# Fitting a nanobody to 5-oxoprolinase

A glutamate on a helix of Sphingobacterium 5-oxoprolinase anchors this site, where a 113-residue nanobody meets it with salt bridges, a hydrogen bond and leucine packing. All structures and binding effects here are computed predictions, not measurements.

Target: MSTTRSFYQHLLEKFSAYSTEELIHLNNETVKSQGWGSSRATFRTAIIAAFSKKGIDLSHIVTKNDGFTSILSVPVKLVENTLVPINGDPSIGRD

Starting nanobody: DVQLQASGGGSVQAGGSLRLSCVASQNISRFVLMGWYRQVPGSQRERVALIHETIAFYAGSVEGRFTISRDNAKNSIYLQMNNLKPEDSAVYYCRALSEGSYWGQGTQVTVSS

Co-folded model of the target and the binder:
């Protein structure tokens, strides 16, 4: 039933069950995708909220300017308990 | 371990269509992301299309022409490729992602003008 759970709340619940490493992979694979509308923004917001619920320091990718909160759409890595941007394309993996 | 089997490649003329399939040996609901990547000789693999549940992400070069889909009952994802162009020629790989990354063998797509 759509009225009992919003799309955002569904994603947040799902993402909160992922490990930190899984969330990092999800972020890094999707930040460079060409996208579609508000679903992409909602998806991104839920990822960030899931990181926050785990107590991870987001200060390097969340900025506030003139009362607006901005979230960088960049690949990240975990350094101690902080998400740090990495400039460049994360490894897609080798066979 | 996770095994991914990609199929459906082939040769087609420009403007044609192909549908790729990827079957996983495990329940695909366990993966945080699945998708299709492609590679031409001498280049790095590039992302083509990704799916989380019903949410799809596409490379700009294929948006509007390709559609990724998922069938949990068959443990499969698919890539419907329409209006194919010679620049779409590549080996296509499916990938499943959790804490680790799993790759299928490639399936060749060749588009002639």
């Amino acid at each position: 039933m759509s009225t009992t759970r919003s799309f955002y709340q569904h994603l947040l619940e799902k993402f909160s069950a992922y490990s930190t490493e899984e969330l990092i992979h999800l972020n890094n694979e999707t930040v460079k995708s060409q996208g579609w509308g508000s679903s992409r923004a909602t998806f991104r917001t839920a990822i960030i909220a899931a990181f926050s619920k785990k107590g991870i320091d987001l200060s390097h990718i969340v900025t506030k300017n003139d009362g607006f909160t901005s979230i960088l759409s960049v690949p990240v890595k975990l350094v101690e308990n902080t998400l740090v941007p990495i400039n460049g394309d994360p490894s897609i993996g080798r066979d | 371990d996770v095994q991914l089997q990609a199929s459906g490649g082939g040769s087609v003329q420009a403007g044609g269509s192909l549908r790729l399939s990827c079957v996983a040996s495990q329940n695909i609901s366990r993966f945080v992301l699945m998708g299709w990547y492609r590679q031409v000789p001498g280049s790095q693999r590039e992302r083509v299309a990704l799916i989380h549940e019903t949410i799809a992400f596409y490379a700009g070069s294929v948006e509007g022409r390709f559609t990724i889909s998922r069938d949990n009952a068959k443990n499969s994802i698919y890539l419907q490729m329409n209006n194919l162009k010679p620049e779409d020629s590549a080996v296509y790989y499916c990938r499943a992602l959790s804490e680790g990354s799993y790759w299928g063998q490639g399936t060749q797509v060749t588009v002639s003008s």

Numbering is sequential along each chain, without an antibody scheme. The glutamate is target E29, initially surrounded by binder L33, Y37, R47, L50 and R95. Each round makes replacements in the binding loops (CDRs) of the running best.

## Round 1: L50H, L97K, E99L

When introduced into this binder, L50H, L97K and E99L are predicted to impair binding severely. Binder L50 and L97 originally rest on target E29 and H25 respectively, while binder E99 hydrogen-bonds to target S19. Swapping greasy and polar character may spoil these contacts, but the variant has no reliable pose to inspect.

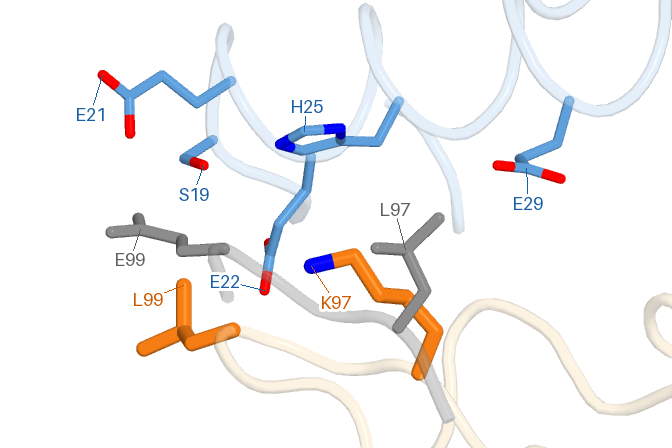
E99L and L97K near target S19, E22 and H25, with old side chains gray, new ones orange and target residues blue. Here and below, any dashes link polar atoms that lie close in one sampled model; some don't hold up in repeat predictions, and the text doesn't count them.

## Round 2: L97F

In the L97F variant, predicted binding is stronger than in the running best. This CDR3 position keeps its contact with target H25 and now reaches E29 too. A flat ring probably covers the helix better than leucine, outweighing the loss of binder S98's backbone hydrogen bond to H25 and binder E99's packing against target E22. L97F carries forward.

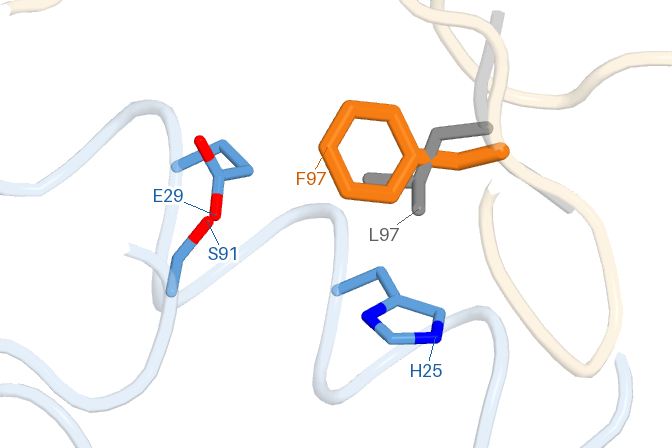
L97F beside target H25, E29 and S91.

## Round 3: V32K, E53D, S98G

Next come V32K, E53D and S98G. This binder is expected to bind far more weakly than the running best, and cannot be placed confidently. Lysine puts a charge where binder V32 nestles against target Y18, E22 and L26. Aspartate may be too short to keep binder E53's hydrogen bond to target H10 and salt bridge to K14. Binder S98 has little contact to lose.

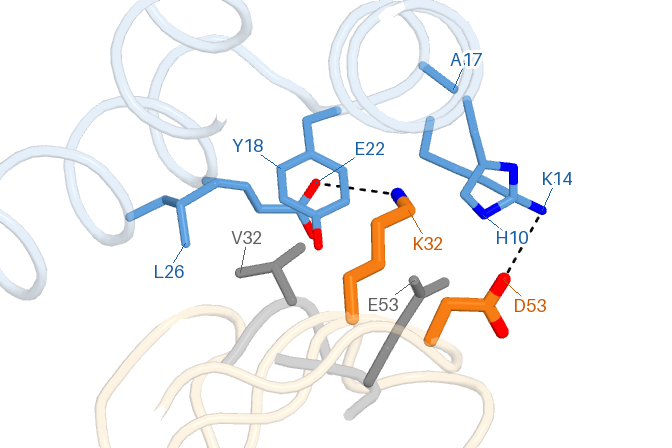
V32K and E53D with target H10, K14, Y18 and L26.

## Round 4: H52Y, F57L, R95N

The set H52Y, F57L and R95N is worth a look, because it improves predicted binding. In CDR2, Y52 keeps histidine's packing against target F15, Y18 and F43, adds L26 and hydrogen-bonds to Y18. A longer ring with a polar tip plausibly suits this aromatic pocket.

Binder L57 stays on target T30 and S33 while trading F43 for W36. Binder N95 gives up the hydrogen bonds that arginine by now makes to target S91. No replacement can take sole credit, and all three carry forward.

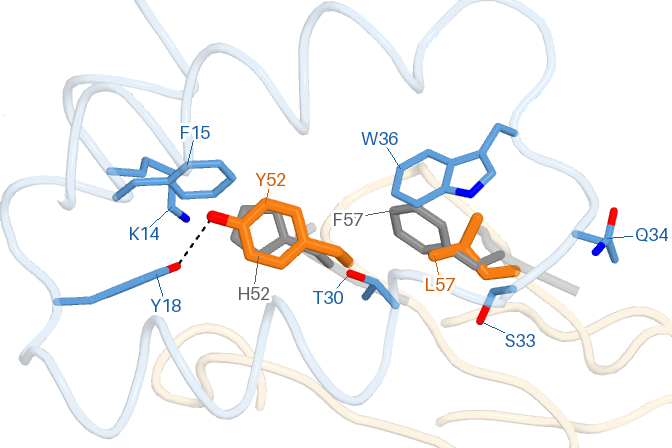
H52Y and F57L among target F15, Y18, T30 and W36.

## Round 5: V32L, L50V, Y58L

Introduced together, V32L, L50V and Y58L sharply impair modelled binding, leaving no dependable pose. Binder L50 lies against target E29 and T30, which valine may fail to reach, while leucine at binder position 32 may crowd target Y18. Binder Y58 holds target Q34 backbone to backbone, so the effect of changing its side chain is less clear.

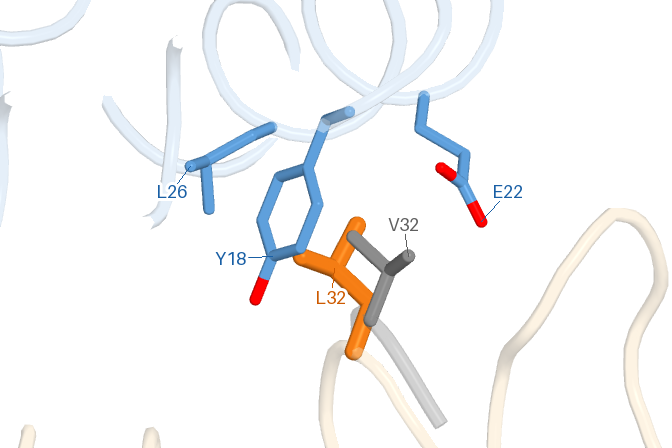
V32L facing target Y18, E22 and L26.

## Round 6: Y52F, E53A, F97L

In the Y52F, E53A and F97L variant, predicted binding is much weaker than in the running best. No trustworthy pose emerges. The replacements remove the hydroxyl available to target Y18, the charge paired with target K14 and the ring against target H25, and any of these losses could matter.

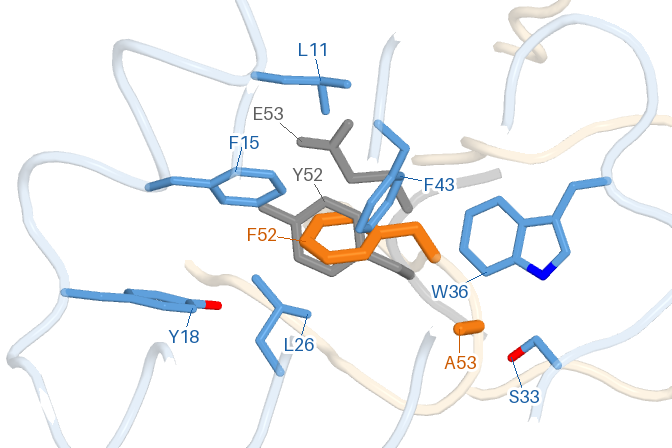
Y52F and E53A with target F15, Y18 and F43.

## Round 7: L33R, L57S, Y58K

With L33R, L57S and Y58K, the binder is computed to bind far more weakly, and its placement is uncertain. In CDR1, L33 leans on target L26 and E29, and arginine may fit poorly there despite the nearby acid. Serine offers much less surface than binder L57 to target T30 and W36.

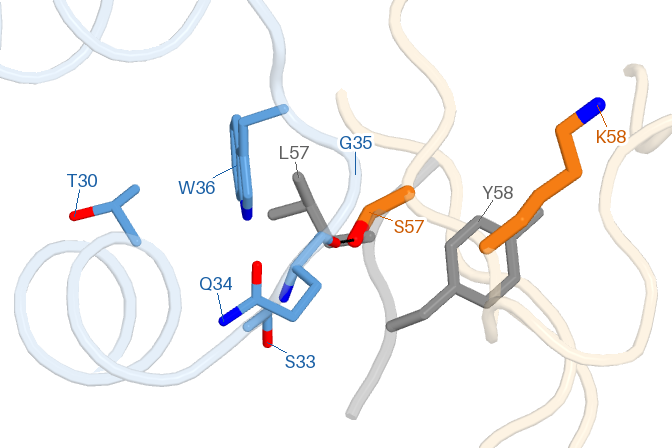
L57S and Y58K near target T30, Q34 and W36.

## Round 8: Y52T, L57G, Y58S

Y52T, L57G and Y58S deserve a look, because together they greatly impair predicted binding. Binder T52 touches target W36 and F43 but no longer F15, Y18 or L26. Binder G57 and S58 only graze the target loop, losing the backbone bond to its Q34, and binder E53 lets go of target H10. Shrinking so much of CDR2 seems to hollow out the interface.

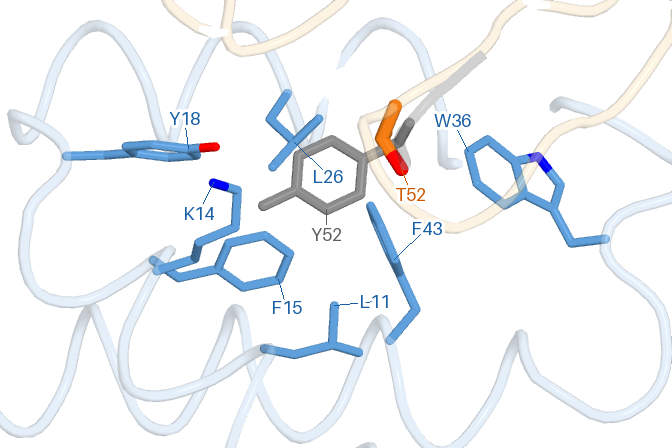
Y52T amid target F15, Y18, W36 and F43.

## Round 9: Y52F, I55P, Y58R

When introduced into this binder, Y52F, I55P and Y58R are expected to weaken binding greatly. Binder F52 keeps target F15, L26 and F43 but loses Y18. Binder P55 meets target F7 and H10 instead of W36 and F43, and binder R58 lacks the backbone bond to target Q34. The whole pose shifts, perhaps because proline constrains the loop.

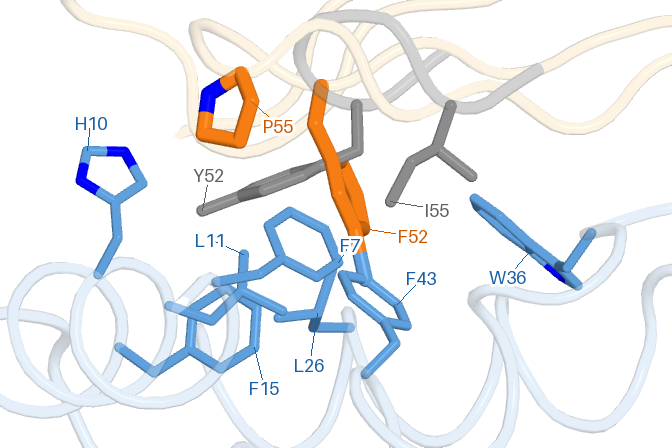
Y52F and I55P with target F7, H10, F15 and F43.

## Round 10: V32H, I55L, F97Y

In the V32H, I55L and F97Y variant, modelled binding is far weaker than in the running best. Binder I55 normally fits against target W36 and F43, where leucine's different branching could matter. The other replacements add polar groups near target E22. Without a credible pose, the cause stays open.

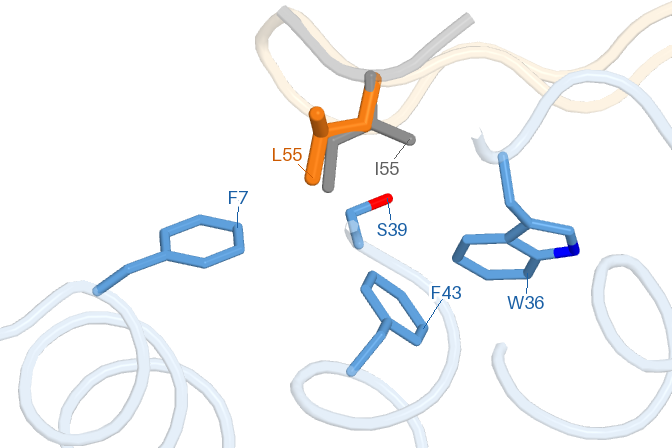
I55L, laid onto the earlier design's pose, near target F7, W36 and F43.

## Round 11: Y52D, L57M, Y58N

Now take Y52D, L57M and Y58N. This binder is predicted to bind much more weakly, with no settled pose. Aspartate is a natural suspect, since burying a charge among target F15, L26 and F43 is costly. The replacements facing target W36 and Q34 may contribute too.

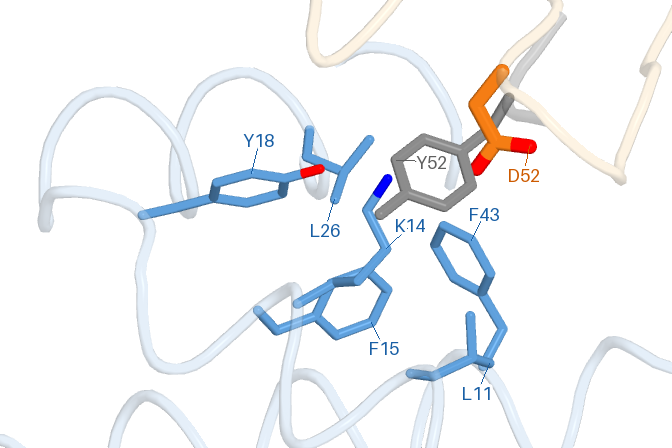
Y52D, overlaid on the earlier design's pose, among target F15, Y18, L26 and F43.

## Round 12: F97W

F97W merits attention, because it severely impairs predicted binding. Tryptophan keeps target E22 and H25, reaches E21 and adds a hydrogen bond to H25, while binder E99 loses its backbone bond to target E22. These contacts do not readily explain so large a drop, though the bigger ring may strain CDR3.

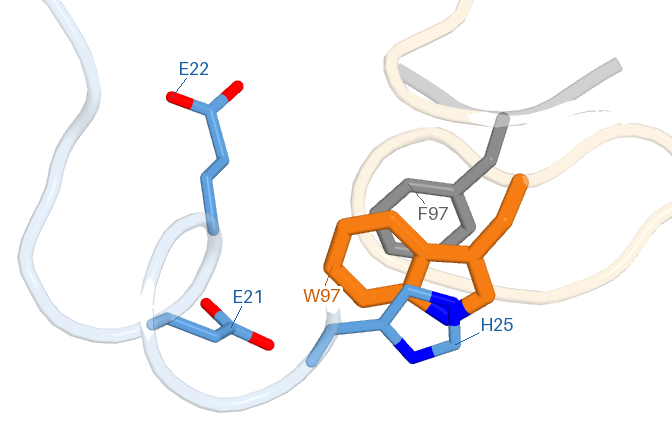
F97W against target E21, E22 and H25.

## Round 13: A56Q, L57F, E99S

Introduced together, A56Q, L57F and E99S leave predicted binding about the same. Binder F57 trades target W36 for R40 and F43, and binder Q56 finds no lasting partner. Binder S99 removes a like charge near target E22 but also loses the backbone bond to it. Gains and losses may cancel, and the running best stays.

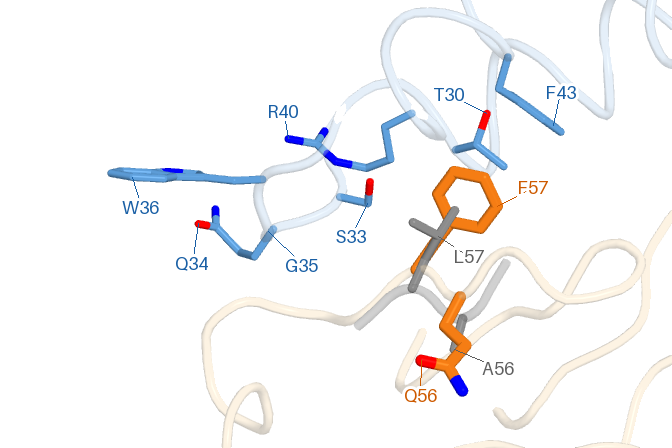
L57F and A56Q with target S33, W36, R40 and F43.

## Round 14: V32W, Y58S, S98H

In the V32W, Y58S and S98H variant, computed binding is far weaker than in the running best. Binder W32 retains target Y18 and L26 but loses E22, and neighboring binder L33 comes off L26. Binder S58 preserves the backbone bond to target Q34, and binder H98 makes no stable contact. Excess bulk in CDR1 is a plausible cause.

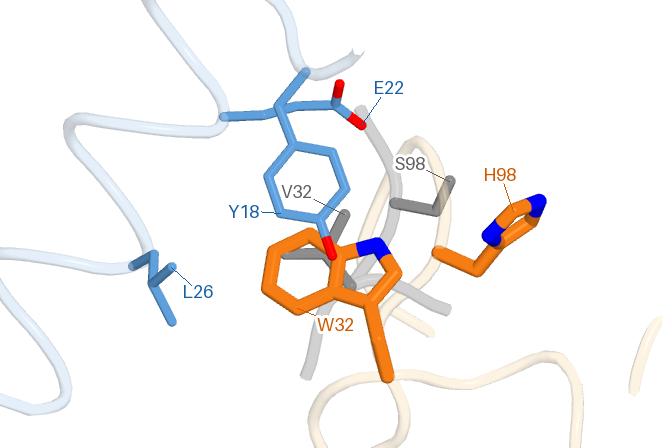
V32W and S98H near target Y18, E22 and L26.

## Round 15: Y52E

With Y52E alone, the binder is expected to bind far more weakly, and no convincing pose remains. Here the damage traces to one position. Glutamate probably cannot replace the ring's packing against target F15, Y18, L26 and F43, and its charge is better off in water.

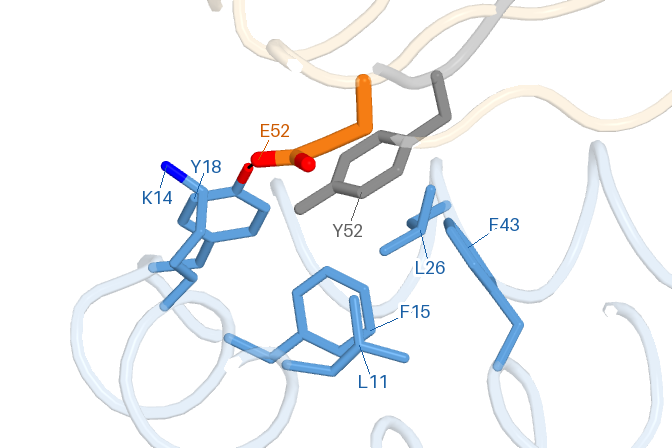
Y52E among target F15, Y18, L26 and F43.

## Round 16: L57K, Y58N, F97L

L57K, Y58N and F97L are worth examining, because they sharply reduce predicted binding. The complex cannot be modelled with confidence. Lysine brings a charge to where binder L57 meets target T30, S33 and W36, and F97L undoes the ring gained against target H25, so both may hurt.

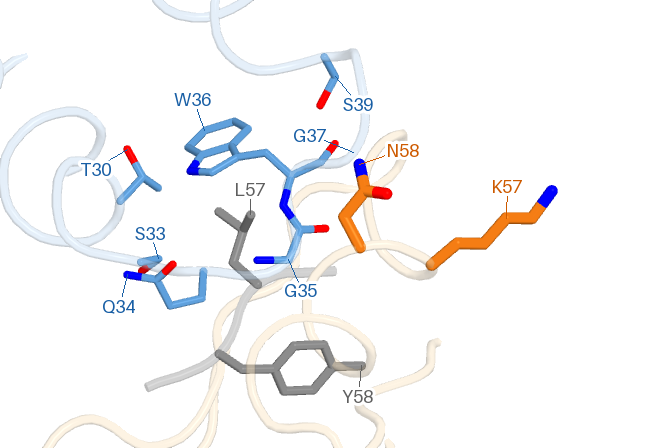
L57K and Y58N, placed on the earlier design's pose, beside target T30, Q34 and W36.

## Round 17: V32I, Y58S, E99R

When introduced into this binder, V32I, Y58S and E99R improve predicted binding. Binder I32 keeps target Y18, E22 and L26 with a little more nonpolar surface, and binder S58 keeps the backbone bond to target Q34.

Binder R99 retains its backbone bond to target E22 while ending the repulsion between two glutamates. That relief may help, although no salt bridge appears and the replacements are not tested separately. All three carry forward.

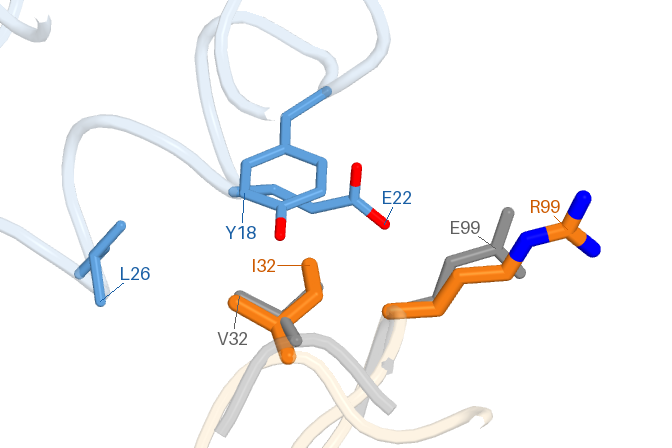
V32I and E99R with target Y18, E22 and L26.

## Round 18: T54V, F97L, S98R

In the T54V, F97L and S98R variant, predicted binding is much weaker than in the running best, with no reliable pose. Binder T54 and S98 have little contact to lose, which points toward the missing ring against target E22 and H25. Changes in loop shape could also contribute.

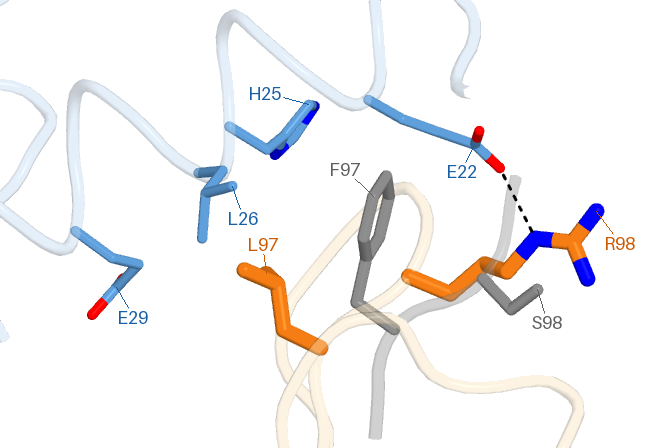
F97L and S98R near target E22, H25 and E29.

## The resulting design

The overall best comes from round 17 and carries V32I, H52Y, F57L, Y58S, R95N, L97F and E99R. It is predicted to bind far better than the start, with a confidently modelled interface.

Final nanobody: DVQLQASGGGSVQAGGSLRLSCVASQNISRFILMGWYRQVPGSQRERVALIYETIALSAGSVEGRFTISRDNAKNSIYLQMNNLKPEDSAVYYCNAFSRGSYWGQGTQVTVSS

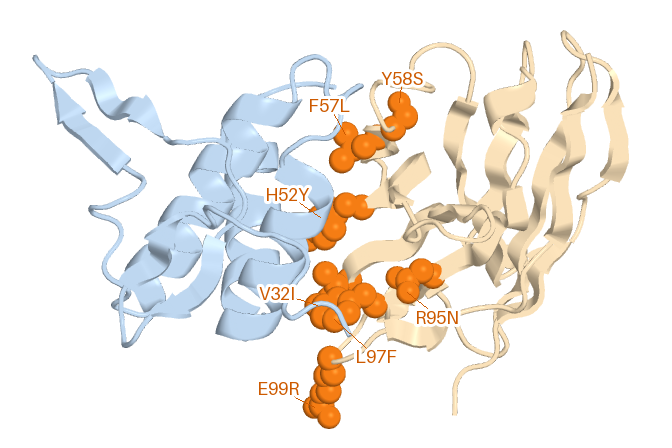
The final complex, with the target pale blue, the binder pale orange and side chains that differ from the start as orange spheres.

## What this target wants

The predictions favor well-sized aromatic rings: tyrosine at binder position 52, in the pocket of target F15, Y18, L26 and F43, and phenylalanine at binder position 97, against target E22 and H25. Around them, binder I32, L33, L50, I55 and L57 supply medium-sized nonpolar packing, though phenylalanine appears tolerable at 57.

The favored designs also keep binder Y37 and R47 on target E29, and binder E53 on target H10 and K14. Binder positions 58 and 99 bond through their backbones, so serine can serve at 58, and arginine at 99 avoids an acid beside target E22.

The clearest things to avoid are glutamate at binder position 52 and tryptophan at 97. Combined replacements also suggest caution with bulk or charge at 32, proline at 55, and tiny or charged side chains at 57.